Mutational analysis of a nanobody designed against a DUF3124 protein

The target was a DUF3124 domain-containing protein from Alteromonadales.

Target sequence: MKKLLFLVVILLTGCATVHNPYPENYSGPSAIIASSQNRIDQGTVELFYLEKIDNKMIVNSMGTSRSATQGQGFKFTTQLIETAVPVLSQTFTIVGATAHAAPIQTLFSDNNIVRGNITFTPEPHTEYIVEGQLSESYSAVWISNKETGEVIGKKIESSKGE

Starting nanobody, numbered sequentially along the chain: EVQLVESGGGVVQPGGSLRLSCAASGFTLNDYNLYWYRQAAGIERELIASIVMRYTLIYVDSVKGRFTISRDNSENTMYLQMNSLRAEDTGLYYCASNRIGLRFKLGYVDYWGQGTLVTVSS

Backbone model:
Amino acid sequence: MKKLLFLVVILLTGCATVHNPYPENYSGPSAIIASSQNRIDQGTVELFYLEKIDNKMIVNSMGTSRSATQGQGFKFTTQLIETAVPVLSQTFTIVGATAHAAPIQTLFSDNNIVRGNITFTPEPHTEYIVEGQLSESYSAVWISNKETGEVIGKKIESSKGE
Amino acid sequence: EVQLVESGGGVVQPGGSLRLSCAASGFTLNDYNLYWYRQAAGIERELIASIVMRYTLIYVDSVKGRFTISRDNSENTMYLQMNSLRAEDTGLYYCASNRIGLRFKLGYVDYWGQGTLVTVSS
């Protein structure tokens, strides 16, 4: 009786490839899209953030917050991001999600999430913010102009039981 | 030959402001991801503000809206403007950097400064 023990060597690259939203020789103006949070308690936040541009992953608030939270016990340490973007039509993937400091909390807590795409051309020198609300029955995420409150395009919505 | 040198630390009352500077020599700041860390007594260093991939600003939530990271490429110097200071902001403040590449990993540092002390007390 013998079983050959397979040793599978997995080459793990510890670094993520991230997209730069600027074309190579871009010389035009910029805008900003900021993330936001609603803190529920020390170990739990609702995070509203820009995840992708043109369907490519960027440096985002969820990834950076999880990295900053490792080794913090039950405290969720949020990293809030201001992403500069060119004044070009691009497709922005926005997410609203509950985040927990410890994996065990995901078993005992609500884990609401909403995700969608908004395509628009930002106005030059304008700050936008990703906002939202999360609950068991209704969740939404949207981009708004931070100064005026205007919602860009529409709110991305999710309703339980609909 | 590569150095990061912090300055601008000191003693300030709660609600006050300070501006920290981080002067770089031996490399061009604009080619690097740039970080401010702080360390309170008995606690691990905490990443509090970053400029990454030249265009992305990141703040830990405890300082967002109070602290502003910036870069002056002509002076090869990074800054941390700290407003509305609180007692819990007391600690050693370090600038740090790593080379911008195709990959990004938060918390990877090539070069550290020596630290500058900020004390917020009456």

All structures and effects on binding were computed, and none was tested by experiment.

The first variant carried Tyr55→Trp in CDR2 of the nanobody. Tyr55 lay against target Asn20 and Tyr22 and shared a backbone hydrogen bond with target Ala84. The mutation was predicted to be beneficial, and the variant replaced the starting design as the reference. Trp55 kept the same contacts, while binder Phe104 gained one with target Val18 and binder Val60 lost a hydrogen bond to target Gln79. The larger ring may have covered the same patch more fully.

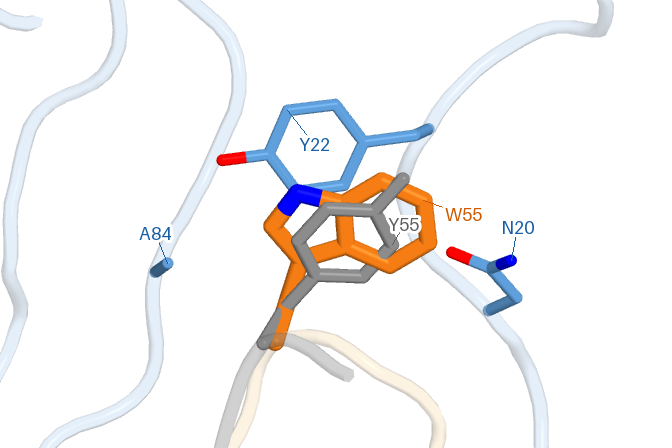
Tyr55→Trp near target Asn20, Tyr22 and Ala84, with the old side chain in gray, the new one in orange and target residues in blue. Each close-up shows one of several predicted models, with close polar atoms joined by dashes; the description keeps to bonds found in a majority of the models.

Leu57→Ala altered a CDR2 residue whose backbone was hydrogen-bonded to that of target Glu82. This variant ranked far lower, and its placement on the target was uncertain. Alanine can form the same backbone bond, so the contacts did not explain the loss, although a longer side chain may have helped keep this segment extended.

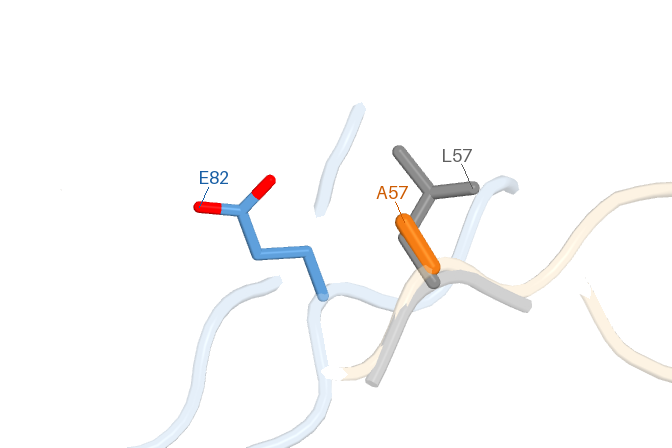
Leu57→Ala beside target Glu82.

Further along CDR2, Tyr59→Thr replaced a residue that paired with target Leu80 through the backbone. The modelled interaction became much weaker. Thr59 only grazed target Thr78, Gln79 and Leu80, and binder Lys64 no longer rested against target Glu82 or near target Lys146. The aromatic ring had probably helped seat this segment along the target strand.

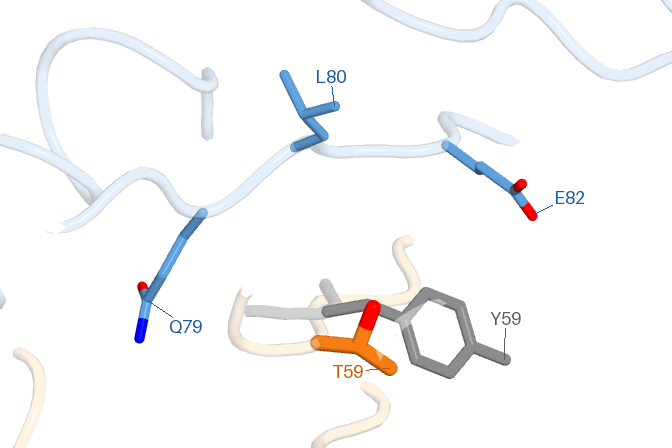
Tyr59→Thr with target Gln79, Leu80 and Glu82.

In CDR3, Phe104→Tyr added a hydroxyl to a residue that contacted target Val18 and Val59 and bonded to the backbone of target Ala16. The mutation was predicted to be strongly deleterious. No reliable complex emerged, possibly because the two valines offered no hydrogen-bonding partner to offset burial of a polar group.

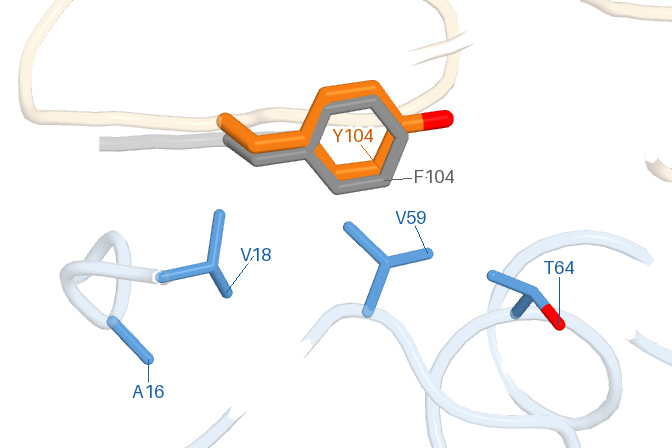
Phe104→Tyr among target Ala16, Val18, Val59 and Thr64.

Leu102→Met changed a CDR3 residue joined to target Val18 by a backbone hydrogen bond. It was predicted to be neutral and was not retained. Met102 made only marginal contact with target Ala16 and Thr17, which suggested that little depended on the leucine.

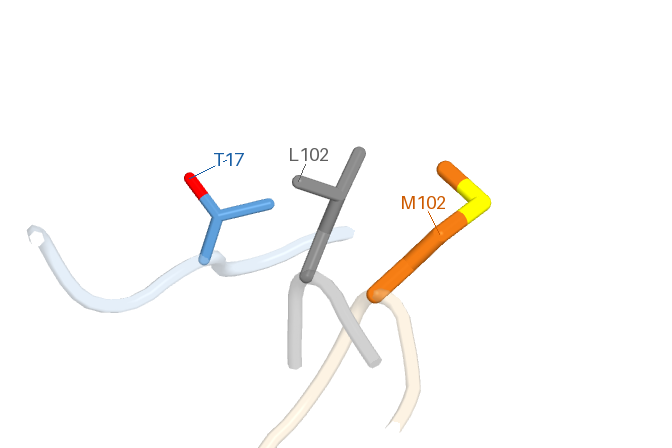
Leu102→Met next to target Thr17.

Arg54→Ser and Trp55→Leu were introduced together. Arg54 had no consistent partner, whereas Trp55 touched target Asn20 and Tyr22 and bonded to the backbone of Ala84. The pair came out far behind in the prediction, with no well-defined binding mode. Loss of the aromatic ring was a plausible cause, but a role for Arg54 in shaping the loop could not be excluded.

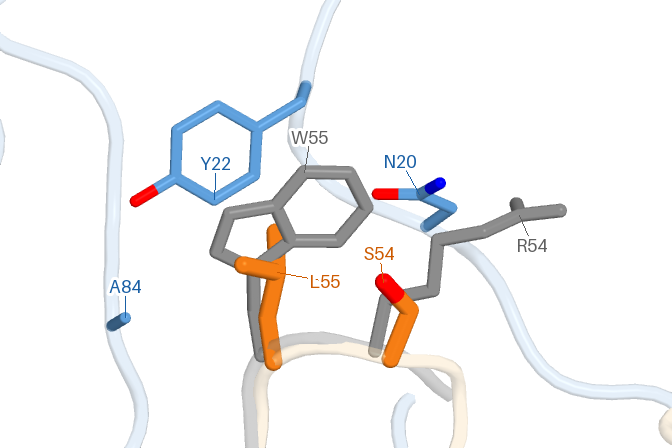
Arg54→Ser and Trp55→Leu superimposed on the reference pose, with target Asn20, Tyr22 and Ala84.

The next variant carried Lys105→Asn, at a CDR3 position that leaned on target Cys15. It was predicted to bind much more weakly and could not be placed with confidence. Asparagine lacks the long aliphatic stem of lysine, which may have supported either this contact or the conformation of the loop.

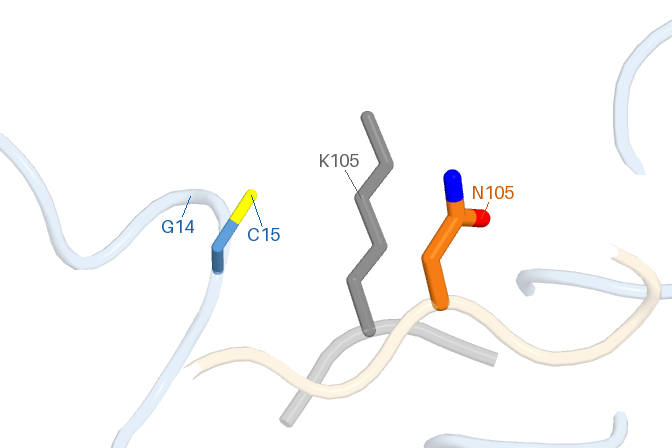
Lys105→Asn near target Gly14 and Cys15.

Leu57→Lys revisited the residue paired with the backbone of target Glu82. The variant ranked higher and became the reference, now carrying Trp55 and Lys57. The backbone bond persisted and no new contact appeared. Lysine preserved a long side chain and may have added a loose attraction to the acidic Glu82, although it formed no salt bridge in the model.

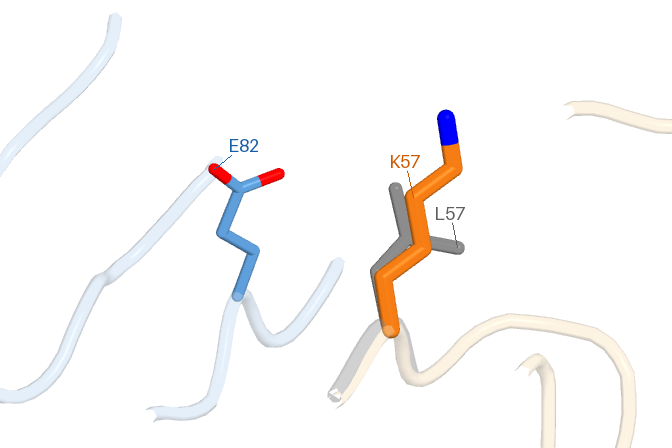
Leu57→Lys beside target Glu82.

Lys57→Gly was then combined with Phe104→Ile. Lys57 bonded to the backbone of target Glu82, and Phe104 engaged target Ala16, Val18 and Val59. The combination was predicted to be highly deleterious and left the complex poorly defined. Glycine could have loosened the paired strand, and isoleucine could have fitted the valines less well than a flat ring, but the two effects were not separable.

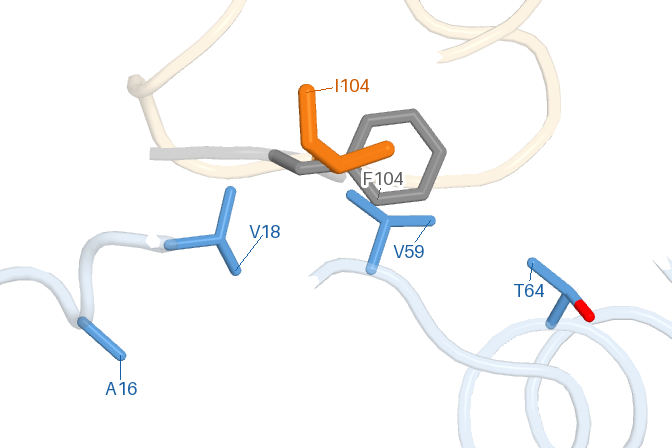
Phe104→Ile among target Ala16, Val18, Val59 and Thr64.

Met53→Phe and Leu102→Pro jointly changed two neighbours of target Val18, which Met53 touched and Leu102 held through a backbone hydrogen bond. This variant was predicted to bind more tightly, and both mutations entered the reference. Phe53 reached target Val18 and Val59, while Pro102, which has no amide hydrogen to donate, merely brushed target residues 16 to 18. Binder Val52 lost contact with target Val59, but binder Thr56 gained contacts with target Thr83 and Ala84, and binder Leu47 gained a hydrogen bond to target Gln79. A ring bridging the valines or a stiffer CDR3 could each have contributed.

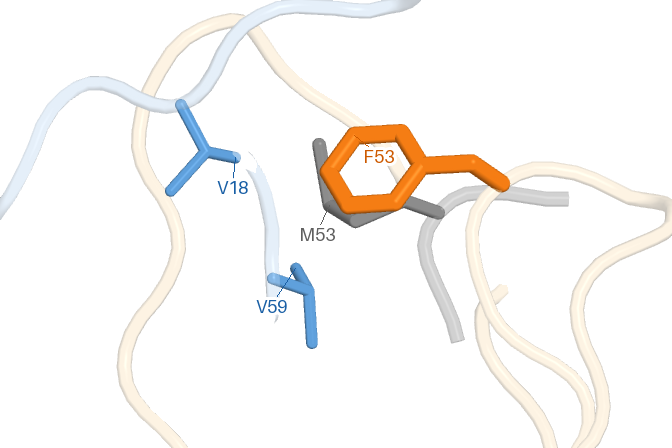
Met53→Phe with target Val18 and Val59.

Phe53→Tyr modified the ring that now lay on target Val18 and Val59. The ranking was essentially unchanged, and Phe53 was kept. Tyr53 touched both valines, binder Val52 regained target Val59, and binder Trp55 settled against target Ala84. Unlike position 104, this site apparently had room for a hydroxyl.

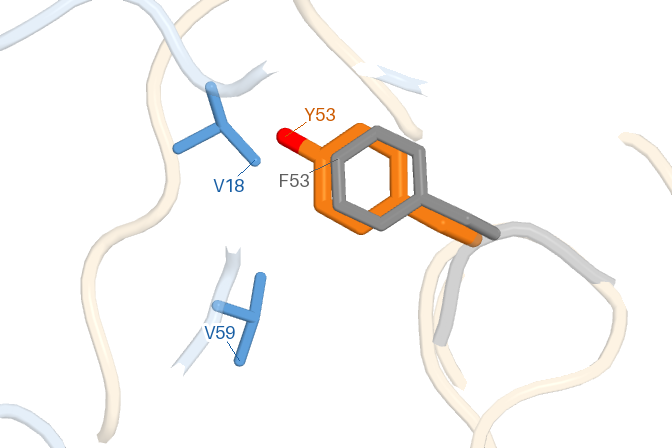
Phe53→Tyr with target Val18 and Val59.

Another variant joined Phe53→Tyr, over the same valines, to Tyr59→Phe, at the backbone link to target Leu80. It came out level in the prediction and was not adopted. Tyr53 kept both valine contacts, and Phe59 preserved the backbone bond while also touching target Glu82. Among other shifts, binder Thr56 and Phe104 lost hydrogen bonds and binder Val60 regained one. Together with the threonine result, this suggested that the ring at binder position 59 mattered more than its hydroxyl.

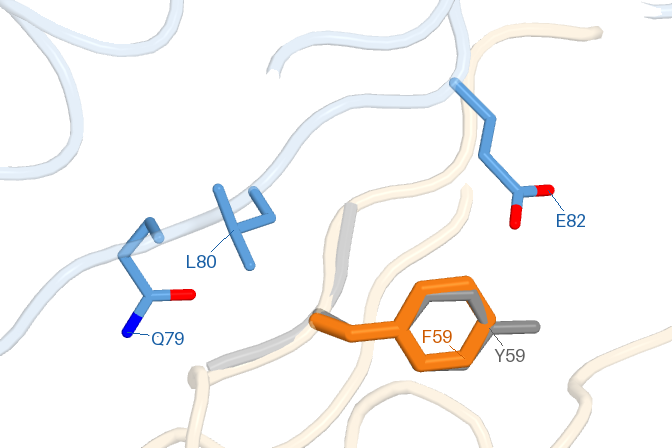
Tyr59→Phe with target Gln79, Leu80 and Glu82.

Thr56→Arg was paired with Leu106→Asn. Thr56 touched target Thr83 and hydrogen-bonded to the backbone of Ala84, while Leu106 sat against Thr64 and Ser67 on a target helix. The variant ranked far below the reference, without a dependable orientation on the target. Arginine may have crowded the strand, or the polar asparagine may have weakened packing on the helix.

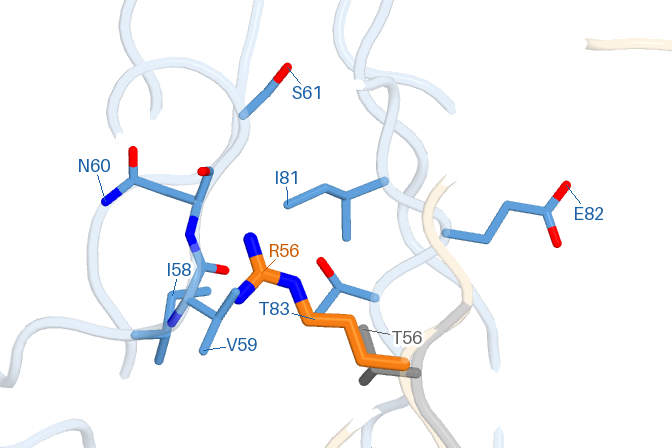
Thr56→Arg superimposed on the reference pose, with target residues including Val59, Ile81 and Thr83.

Thr56→Ile, made alone, removed the hydroxyl from the residue adjoining target Thr83 and Ala84. The predicted effect was neutral, so threonine stayed. Ile56 contacted target Val59 instead, and binder Trp55 gained contacts with target Asn20, Pro21 and Ala84. Binder Leu47 lost its bond to target Gln79, and binder Phe104 lost target Ala16 and Val18. These gains and losses appeared to cancel.

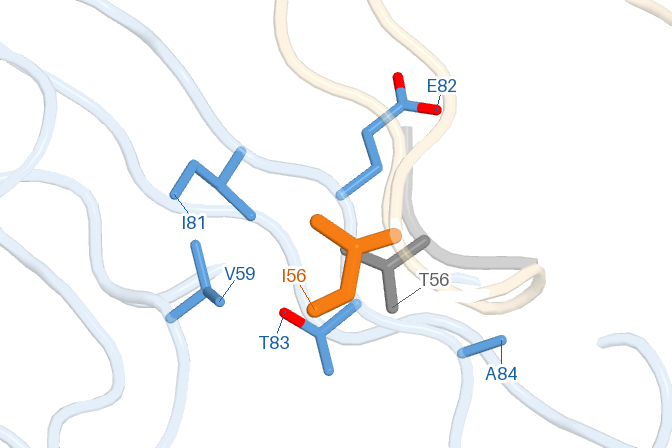
Thr56→Ile near target Val59 and residues Ile81 to Ala84.

Phe53→Val placed a short, branched side chain where the ring had spanned target Val18 and Val59. The modelled interaction weakened sharply. The nanobody shifted, bringing Val53 against target Asn20 and Pro21 and breaking the backbone bonds from binder Lys57 and Tyr59 to the target strand. Valine was probably too short to bridge the original site, so hydrophobicity alone seemed insufficient.

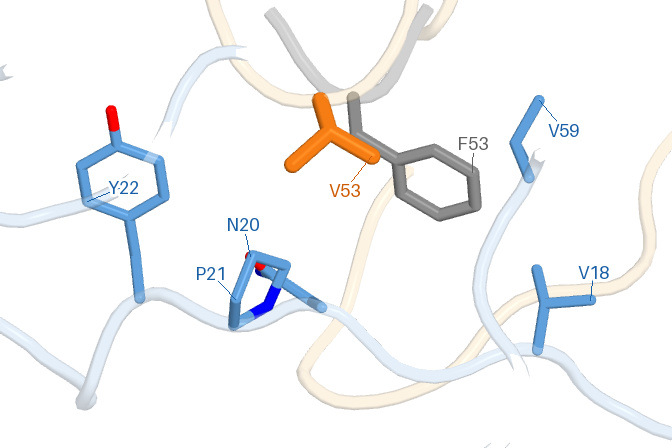
Phe53→Val with target Val18, Asn20, Pro21, Tyr22 and Val59.

Phe53→Gly and Trp55→Tyr together replaced the ring on the two target valines and the ring on target Tyr22. Binding was predicted to be much weaker, and no trustworthy arrangement was found. Because Tyr55 had supported an interface in the starting design, removal of the side chain at position 53 was the likelier cause, though it was not tested alone.

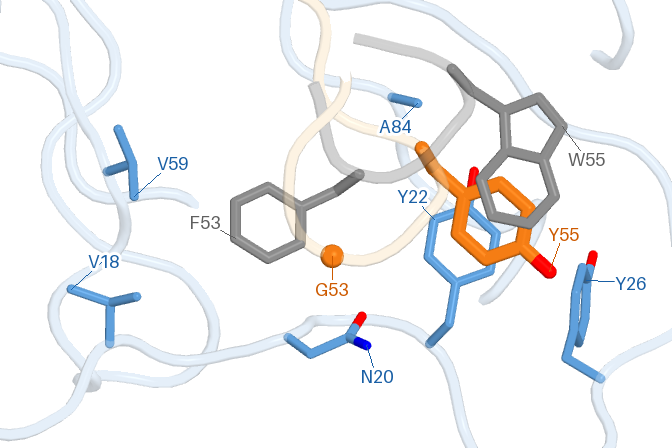
Phe53→Gly and Trp55→Tyr with target residues including Val18, Tyr22, Val59 and Ala84.

Thr56→Tyr and Tyr59→Ser altered two residues along the target strand, the former beside target Thr83 and Ala84 and the latter paired with Leu80. The variant fell far behind in the prediction, and its position on the target was unresolved. This was consistent with a need for a ring at binder position 59, although added bulk at position 56 may also have interfered.

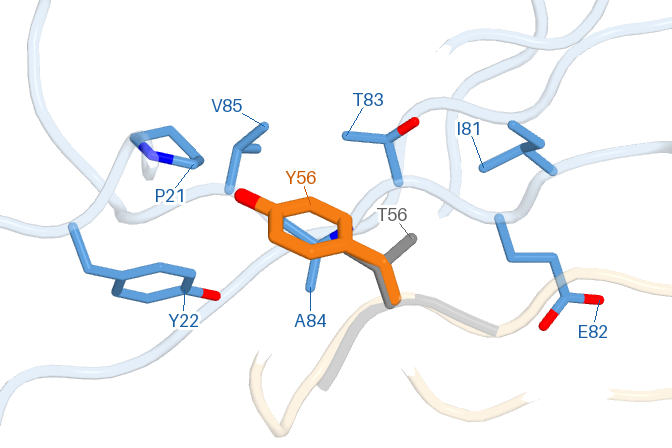
Thr56→Tyr superimposed on the reference pose, with target residues including Tyr22, Thr83 and Ala84.

Arg103→Met removed the charge from a CDR3 residue in contact with target Cys15. It ranked about the same as the reference and was not carried forward. Met103 lay against target Thr17, and binder Phe104 lost its backbone bond to target Ala16. The positive charge therefore seemed dispensable.

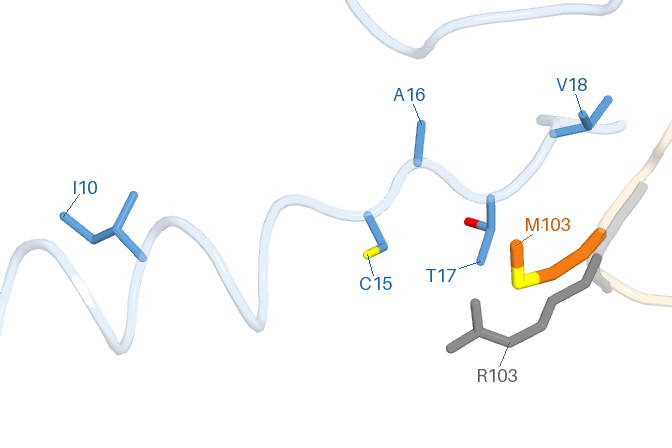
Arg103→Met near target Ile10 and residues Cys15 to Val18.

The best design overall carried Met53→Phe, Tyr55→Trp, Leu57→Lys and Leu102→Pro. It ranked far above the starting nanobody, and its interface was predicted with confidence.

Final sequence: EVQLVESGGGVVQPGGSLRLSCAASGFTLNDYNLYWYRQAAGIERELIASIVFRWTKIYVDSVKGRFTISRDNSENTMYLQMNSLRAEDTGLYYCASNRIGPRFKLGYVDYWGQGTLVTVSS

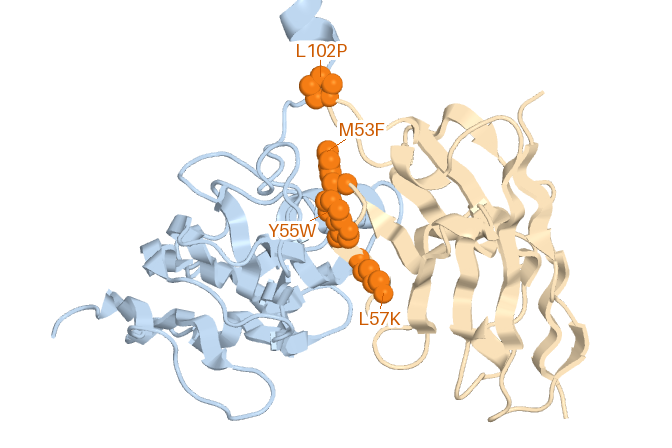
The final complex, with the target in pale blue, the nanobody in pale orange and side chains that differ from the start as orange spheres.

Taken together, the predictions favored a binder that ran CDR2 along the target strand, with Lys57 and Tyr59 paired to the backbone of target Glu82 and Leu80. Position 57 did best with a long side chain, lysine ahead of leucine, and position 59 with an aromatic ring. Binder Ile58 rested on target Gln79 and Ile81, and framework residues Asp61 and Lys64 formed salt bridges with target Arg39 and Glu82, respectively, although these positions were not varied.

The predictions also favored aromatic cover for target Val18 and Val59, supplied by phenylalanine or tyrosine at binder position 53 and phenylalanine at 104, together with tryptophan at 55 against target Tyr22. They supported keeping Lys105 and, less directly, Leu106 against the target helix. Positions 56, 102 and 103 allowed some variation, accepting isoleucine at the first and methionine at the other two. The changes to avoid, by these predictions, were small side chains at binder positions 53, 57 and 59, a hydroxyl on the ring at 104, and asparagine at 105.